# Antibody variants against a Bacillaceae HeH/LEM domain-containing protein

Target sequence: MAKIIAPNPDFTGVSASLHFVKGEAETEDEWLLQWFKSKGYEVEEQQDSENPQEPEEDLGDLEPKFETENLSAEAIDEQYNKDEIKARLDELEIEYKSSDNKESLIELLKASSK

Starting antibody Fv: VH: QVQLQESGPGLVKPSETLSLTCTVSGFSITNYILHWVRQAPGKGLEWLGVIFNGGEPYYNTPFTSRLTISVDTSKNQFSLKLSSVTAADTAVYYCARNDDTSSMHWGQGTLVTVSS VL: EIVLTQSPDFQSVTPKEKVTITCRASQSIRSSLHWYQQKPDQSPKLLIKHASTLESGIPSRFSGSGSGTDFTLTINSLEAEDAATYYCQQRYTLPLTFGQGTKLEIK

The predicted pose of the binder on its target:
Amino acid sequence: MAKIIAPNPDFTGVSASLHFVKGEAETEDEWLLQWFKSKGYEVEEQQDSENPQEPEEDLGDLEPKFETENLSAEAIDEQYNKDEIKARLDELEIEYKSSDNKESLIELLKASSK
Amino acid sequence: QVQLQESGPGLVKPSETLSLTCTVSGFSITNYILHWVRQAPGKGLEWLGVIFNGGEPYYNTPFTSRLTISVDTSKNQFSLKLSSVTAADTAVYYCARNDDTSSMHWGQGTLVTVSS
Amino acid sequence: EIVLTQSPDFQSVTPKEKVTITCRASQSIRSSLHWYQQKPDQSPKLLIKHASTLESGIPSRFSGSGSGTDFTLTINSLEAEDAATYYCQQRYTLPLTFGQGTKLEIK
């Protein structure tokens, strides 16, 4: 099993059939590891043991498969709650007011995708 | 349940282009990998190529000049085109997908016969 | 390209016996080898991942071993339903390649 590290350390989603969480995924497919290296990803071989000197990441971040690029504002409103949209805006470093309504937050998200 | 289904003409004339579609149900193909494999009657499996997310293909060496693999995410479909076919291209054609455990999920296959 | 050579090409076998099929790679592929079973008029079915990992739902009479260039698929106590053609596939580097196949028939 090898760890694949995305150039964007915040990436969470699917790339090449692999599920990335906070820029990291794993596979045993050597041909895929070679492909990811060619795309600028780092690859670390991983034994059955944990890296003892790495700080442990927060284990609670299992929800964010936030993919909005091809969604309309109405679809985003239906699929994501206000807190999830705020979390995405935080990842993009987009300012918003905590009192902004969901429609305003969605408009900010859609404008940033230009 | 994830299903893959190949479709296209069963008969293609020599020198023409063989064109197939793999329709996927049960998951969105965005950012997933598909393979194409073929098998001539009574022969072994032959890997044709793969398409990565974003539509980047990789073709097996003998097919680099004749093969096009593409994706249409709005239709949840993958496509294969093989130009300038001969009788040697008669085969059952399969699409197959990787999952994140390195397992492979295969379609049922479709026979394409190249004959005048 | 990595060439996989299977042995034997064909074997007539008796139920309950142990069957061994080999796959040899033209260069080291570490443990990056899958085994498939294909029955007549069916799609290939994955049996073994990465040389030795049994795919979910596959009977435990199937096992795989080897690394580097020499790999083995073993069927302990053959069943009549195991009559099929078996293929190895390397997954080390593109282009992916298959062995030529080994056909097992029931005697």
């Amino acid at each position: 099993m090898a760890k694949i590290i995305a150039p964007n350390p915040d990436f969470t989603g699917v790339s090449a059939s692999l599920h990335f969480v906070k820029g990291e995924a794993e596979t045993e497919d050597e041909w895929l590891l070679q492909w990811f290296k060619s795309k600028g990803y780092e690859v670390e071989e991983q034994q059955d043991s944990e890296n003892p000197q790495e700080p442990e990441e927060d284990l609670g971040d299992l929800e964010p498969k936030f993919e909005t690029e091809n969604l309309s504002a109405e679809a985003i409103d239906e699929q994501y709650n206000k807190d999830e949209i705020k979390a995405r805006l935080d990842e993009l470093e987009i300012e918003y007011k905590s009192s902004d309504n969901k429609e305003s937050l969605i408009e900010l998200l859609k404008a940033s995708s230009k | 349940q994830v299903q893959l289904q190949e479709s296209g003409p069963g008969l293609v004339k020599p020198s023409e282009t063989l064109s197939l579609t793999c329709t996927v149900s049960g998951f969105s193909i965005t950012n997933y990998i598909l393979h194409w494999v073929r098998q001539a009657p009574g022969k072994g499996l032959e890997w044709l190529g793969v398409i990565f997310n974003g539509g980047e293909p990789y073709y097996n060496t003998p097919f680099t000049s004749r093969l096009t693999i593409s994706v249409d995410t709005s239709k949840n479909q993958f496509s294969l085109k093989l130009s300038s076919v001969t009788a040697a291209d008669t085969a059952v054609y399969y699409c197959a997908r990787n999952d994140d455990t390195s397992s492979m999920h295969w379609g049922q296959g479709t026979l394409v016969t190249v004959s005048s | 390209e990595i060439v996989l050579t299977q042995s034997p090409d064909f074997q007539s076998v008796t139920p309950k016996e142990k069957v061994t099929i080999t796959c040899r790679a033209s260069q080291s592929i570490r443990s990056s080898l899958h085994w498939y079973q294909q029955k007549p008029d069916q799609s290939p079915k994955l049996l073994i991942k990465h040389a030795s990992t049994l795919e979910s739902g596959i009977p435990s009479r199937f096992s795989g071993s080897g690394s580097g260039t020499d790999f083995t698929l073993t069927i302990n106590s053959l069943e009549a339903e195991d009559a099929a053609t078996y293929y190895c596939q390397q997954r080390y580097t593109l282009p992916l390649t298959f062995g030529q196949g080994t056909k097992l028939e029931i005697k």

The site on this HeH/LEM domain-containing protein includes a strand-and-loop stretch from V14 to H19, the acidic run E28, D29 and E30, and a helix bearing W31, L32, Q34 and W35. Antibody residues are marked HC (heavy chain) or LC (light chain) and numbered sequentially along each chain; unmarked residues belong to the target. Every structure and binding outcome here is computed, not measured. Each variant is built on and compared with the reference, the best design so far.

## The heavy-chain loops and their light-chain neighbours

Problem: HC N31 lies against V14 and hydrogen-bonds to its backbone. What does HC N31L do?

Solution: It is predicted to be harmless, and the reference stays. Leucine loses that bond but touches V14 and E67. Its main chain still pairs with A16 and S17, which may matter more than the side chain.

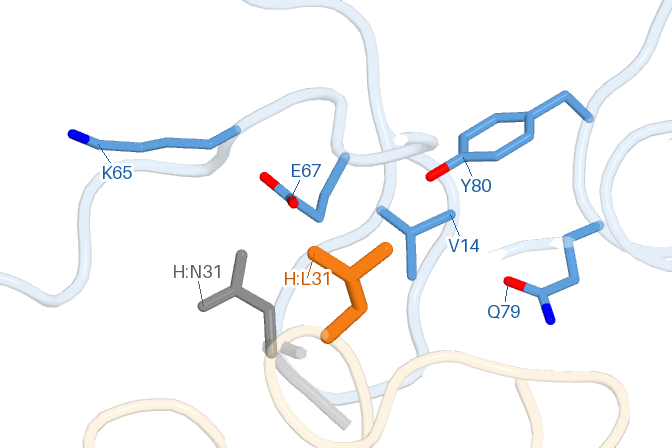
HC N31L near V14 and E67, with the old side chain gray, the new one orange and target residues blue. The close-ups each come from a single predicted structure, whose polar contacts are dashed; only those that persist from model to model count as bonds in the text.

Problem: HC F52 contacts W31 and W35, HC D100 contacts L18 and H19, and LC L96 touches W31. How do HC F52L, HC D100N and LC L96K fare together?

Solution: They are predicted to be very damaging and are dropped. No reliable pose emerges. Placing lysine's charge against W31 could be costly, but no mutation is isolated.

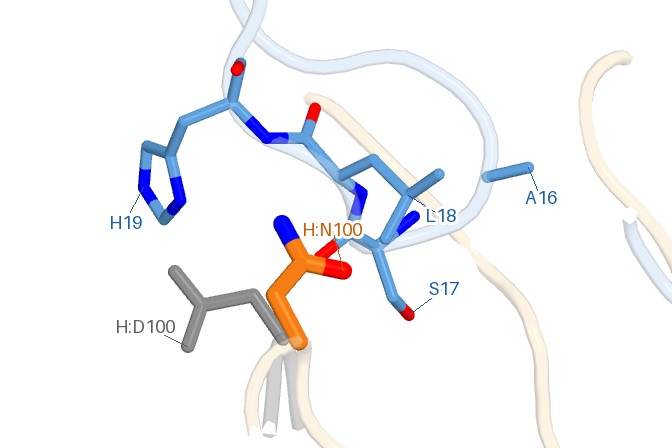
HC D100N overlaid on the reference pose, near L18 and H19.

Problem: What if HC F52S alone removes the ring that meets W31 and W35?

Solution: The mutation is predicted to be tolerated, without displacing the reference. Serine still touches W35, and HC I33 and HC V50 now reach it too, perhaps compensating.

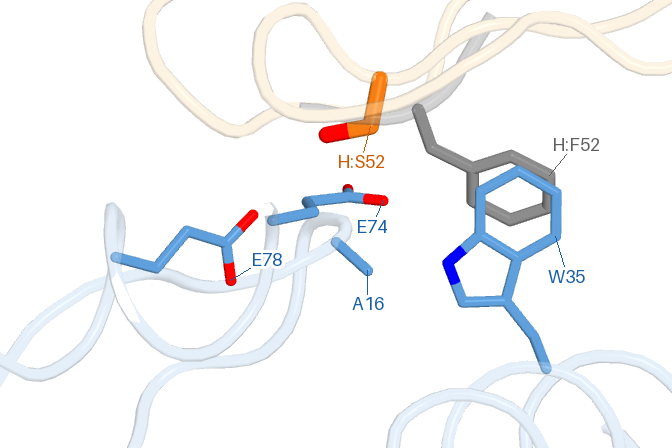
HC F52S near A16 and W35.

Problem: HC Y32 rests on V14 and S17. What follows from HC Y32V?

Solution: Predicted binding is about the same, so tyrosine stays. Valine gives up that packing but makes a backbone hydrogen bond to S17, suggesting the ring is dispensable.

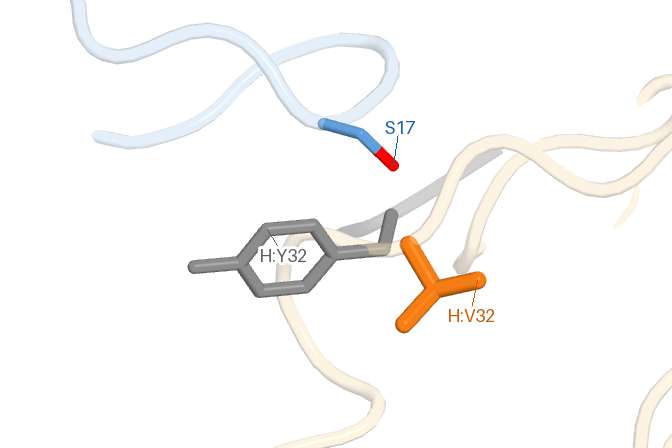
HC Y32V beside S17.

Problem: HC N53 hydrogen-bonds to S15 and A16, HC D100 does so to H19, and LC R30 forms salt bridges with E30 and E45. What about HC N53H, HC D100K and LC R30K?

Solution: This variant is predicted to bind more weakly and is set aside. In a shifted pose, HC H53 only grazes S15, A16 and E63, HC K100 rests on H19, and LC K30 scarcely reaches E30. The combined loss of polar bonds is a plausible cause.

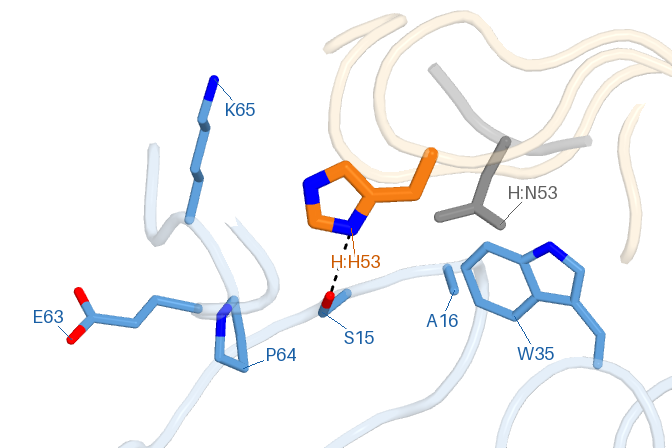
HC N53H near S15, A16 and E63.

## Around W31 and the acidic loop

Problem: HC I33 sits against A16, W31 and L32, LC R91 forms a salt bridge with D29, and LC L96 touches W31. What happens with HC I33Y, LC R91N and LC L96I?

Solution: The set is predicted to be very harmful and is discarded. The complex cannot be modelled with confidence, so contacts offer no explanation. Crowding by tyrosine and loss of arginine's charge are both possibilities.

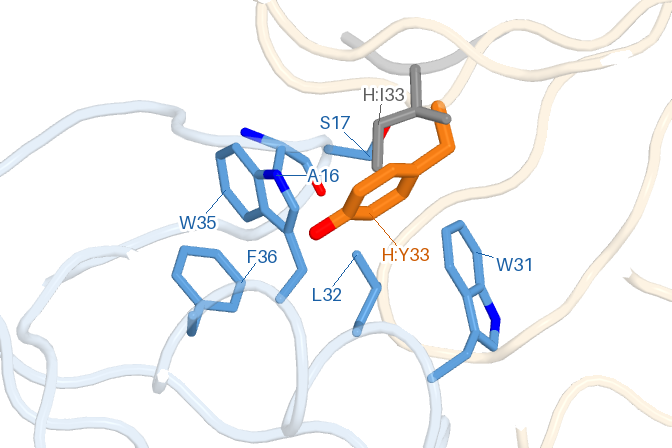
HC I33Y overlaid on the reference pose, near A16, W31 and L32.

Problem: HC S102 hydrogen-bonds to D29. How does HC S102Y compare?

Solution: It is predicted to be harmless but is not adopted. The pose moves, tyrosine meets M1, T27 and E28, and both this position and HC N98 lose their bonds to D29. New packing may offset those losses.

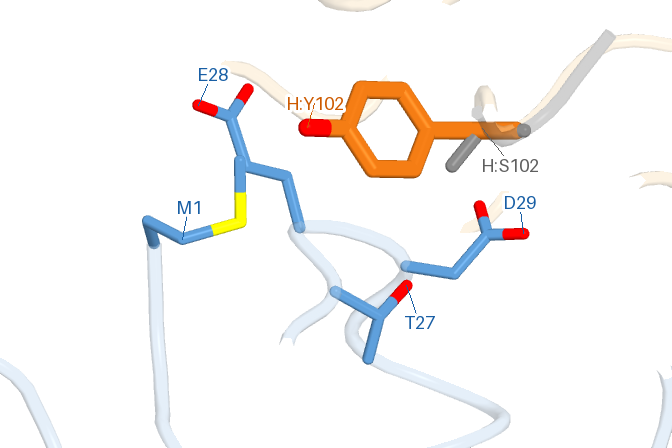
HC S102Y with M1, T27, E28 and D29.

Problem: HC N98 and LC R91 both engage D29, while HC D100 meets L18 and H19. What comes of HC N98L, HC D100P and LC R91Y?

Solution: Weaker binding is predicted, and the reference holds. The pose shifts, with HC L98 against S17 and W31 and HC P100 against S17 and H19. LC Y91 touches D29 but cannot form a salt bridge, a likely cost, although proline could also strain its loop.

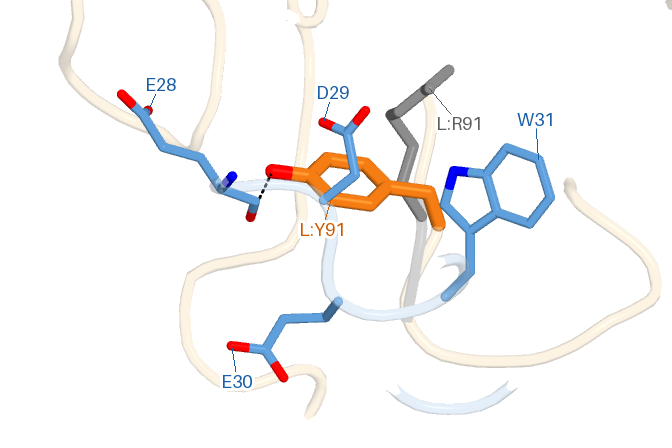
LC R91Y near E28, D29, E30 and W31.

Problem: HC N98 bonds to D29, HC D100 to H19, and the LC Y92 backbone to W31 and Q34. What do HC N98T, HC D100L and LC Y92H change?

Solution: Together they are predicted to be tolerated, and none is kept. HC T98 contacts S17, HC L100 covers V14, S17 and L18, and LC H92 hydrogen-bonds to E30. These gains may balance lost bonds, including those to D29, H19 and Q34.

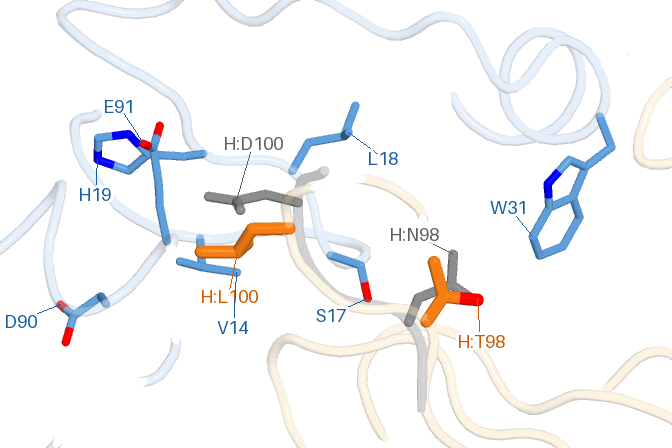
HC D100L and HC N98T near V14, S17, L18 and H19.

## The rim and the V14–H19 stretch

Problem: HC P57 has no stable contact with the target. Does HC P57T matter?

Solution: It is predicted to be harmless, and proline stays. Threonine makes no lasting contact either, probably explaining the lack of effect.

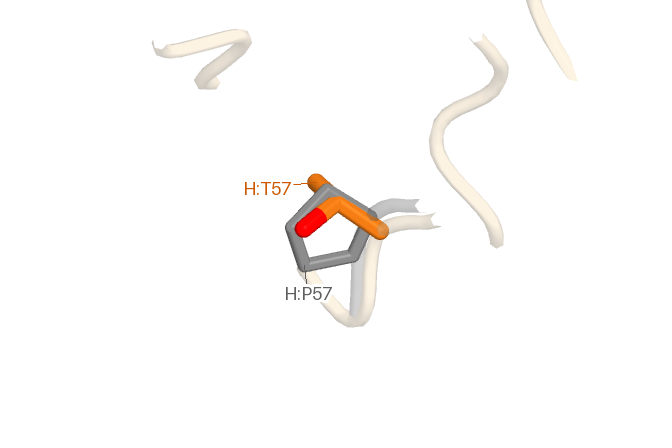
HC P57T, with no target residue close enough to draw.

Problem: HC N31 pairs with the A16 and S17 backbone, LC T93 hydrogen-bonds to Q34, and LC L96 touches W31. How do HC N31P, LC T93V and LC L96Y fare?

Solution: The variant is predicted to bind far more weakly and is dropped. Without a dependable pose, the cause is uncertain: proline lacks a backbone NH, valine lacks threonine's hydroxyl, and tyrosine may crowd W31.

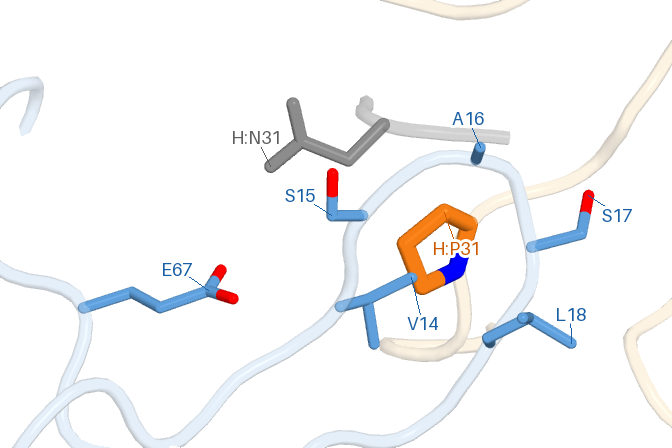
HC N31P overlaid on the reference pose, near V14, A16 and S17.

Problem: What does HC N98L do alone, replacing an asparagine that hydrogen-bonds to D29?

Solution: It is predicted to be helpful, and this variant becomes the reference. Leucine lies against S17 and W31 and makes a backbone hydrogen bond to S17, as HC D100 now does too. Nonpolar packing seems to suit this spot, implying that the earlier setback involved HC D100P, LC R91Y or both.

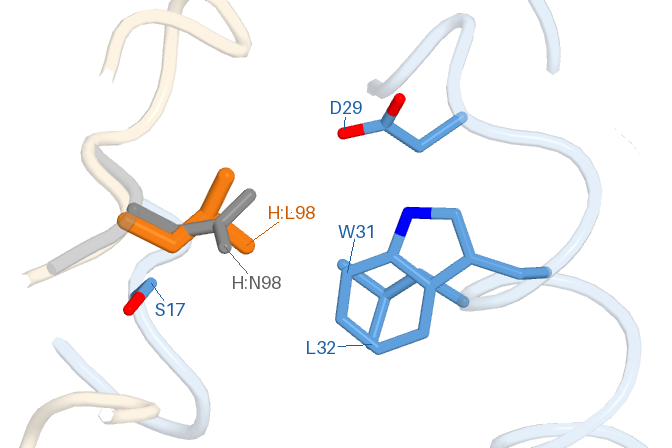
HC N98L among S17, D29, W31 and L32.

## The helix face and its flanks

Problem: In this reference, HC H35 touches W31, HC D100 meets S17, L18 and H19, and LC H50 rests on E28 and D29. What about HC H35F, HC D100N and LC H50N?

Solution: The variant is predicted to bind more tightly and takes over as the reference. HC F35 lies against W31, HC N100 hydrogen-bonds to the H19 backbone, and LC N50 bonds to E28. As the pose shifts, W31 loses contact with HC L98 and its backbone bonds to LC R91 and LC Y92, but gains packing from LC R91. A less polar neighbour for W31 and the new hydrogen bonds may each contribute; their effects cannot be separated.

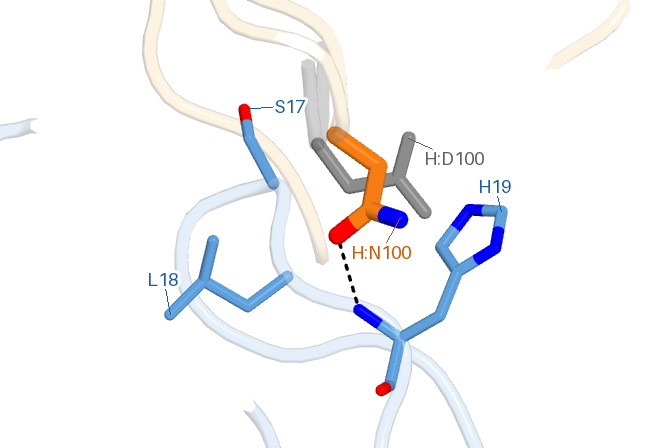
HC D100N beside S17, L18 and H19.

Problem: HC I33 contacts A16, W31 and L32, and its backbone bonds to S17. What is the effect of HC I33V?

Solution: It is predicted to be advantageous and joins the reference. Valine keeps these contacts except L32, which HC L98 now reaches. The shorter side chain may let its neighbours settle more comfortably.

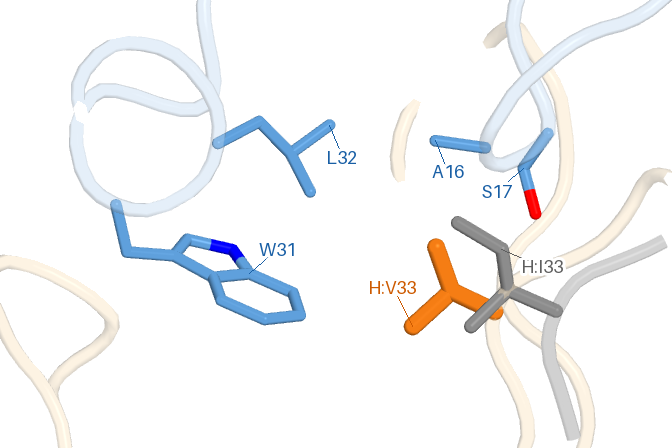
HC I33V among A16, S17, W31 and L32.

Problem: HC E56 has no persistent target contact in the current reference. What does HC E56D do?

Solution: It is predicted to be tolerated, leaving the reference unchanged. Aspartate hydrogen-bonds to W35 and forms a salt bridge with K39, so contacts alone do not explain the absence of a gain.

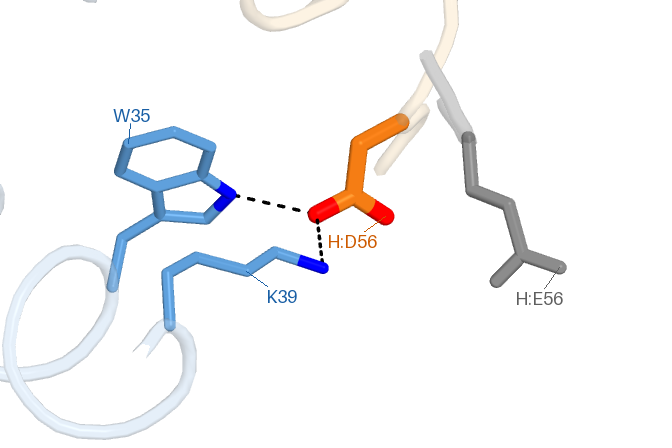
HC E56D near W35 and K39.

## The whole interface

The best design carries HC I33V, HC H35F, HC N98L, HC D100N and LC H50N, and is predicted to bind far more tightly than the starting antibody.

Its sequence: VH: QVQLQESGPGLVKPSETLSLTCTVSGFSITNYVLFWVRQAPGKGLEWLGVIFNGGEPYYNTPFTSRLTISVDTSKNQFSLKLSSVTAADTAVYYCARLDNTSSMHWGQGTLVTVSS VL: EIVLTQSPDFQSVTPKEKVTITCRASQSIRSSLHWYQQKPDQSPKLLIKNASTLESGIPSRFSGSGSGTDFTLTINSLEAEDAATYYCQQRYTLPLTFGQGTKLEIK

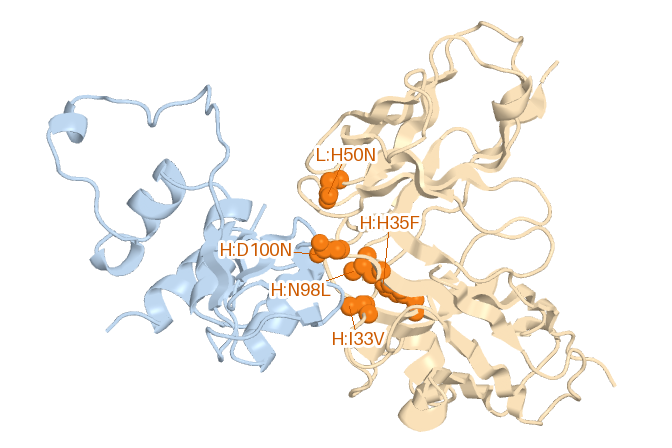
The final complex, with the target pale blue, the antibody pale orange and the mutated side chains as orange spheres.

The predictions favor a snug, largely nonpolar enclosure for W31, formed by HC V33, HC F35, HC V50, HC F52, LC L94 and LC L96. The clearest individual preferences are valine at HC 33 and leucine at HC 98, beside S17 and L32.

Around this core, they favor hydrogen bonds to the V14–H19 stretch, through the backbone at HC 31, HC 33 and HC 98 and the asparagines at HC 53 and HC 100. The acidic run is met by positive charges at LC R30 and LC R91 and hydrogen-bond donors at LC N50 and HC S102.

HC 32, HC 52, HC 56, HC 57 and HC 102 each accept a substitution without predicted gain. The models caution against proline at HC 31, bulk at HC 33, charge or bulk at LC 96, and replacing HC N53, LC R30 or LC R91, though each warning rests on combined mutations.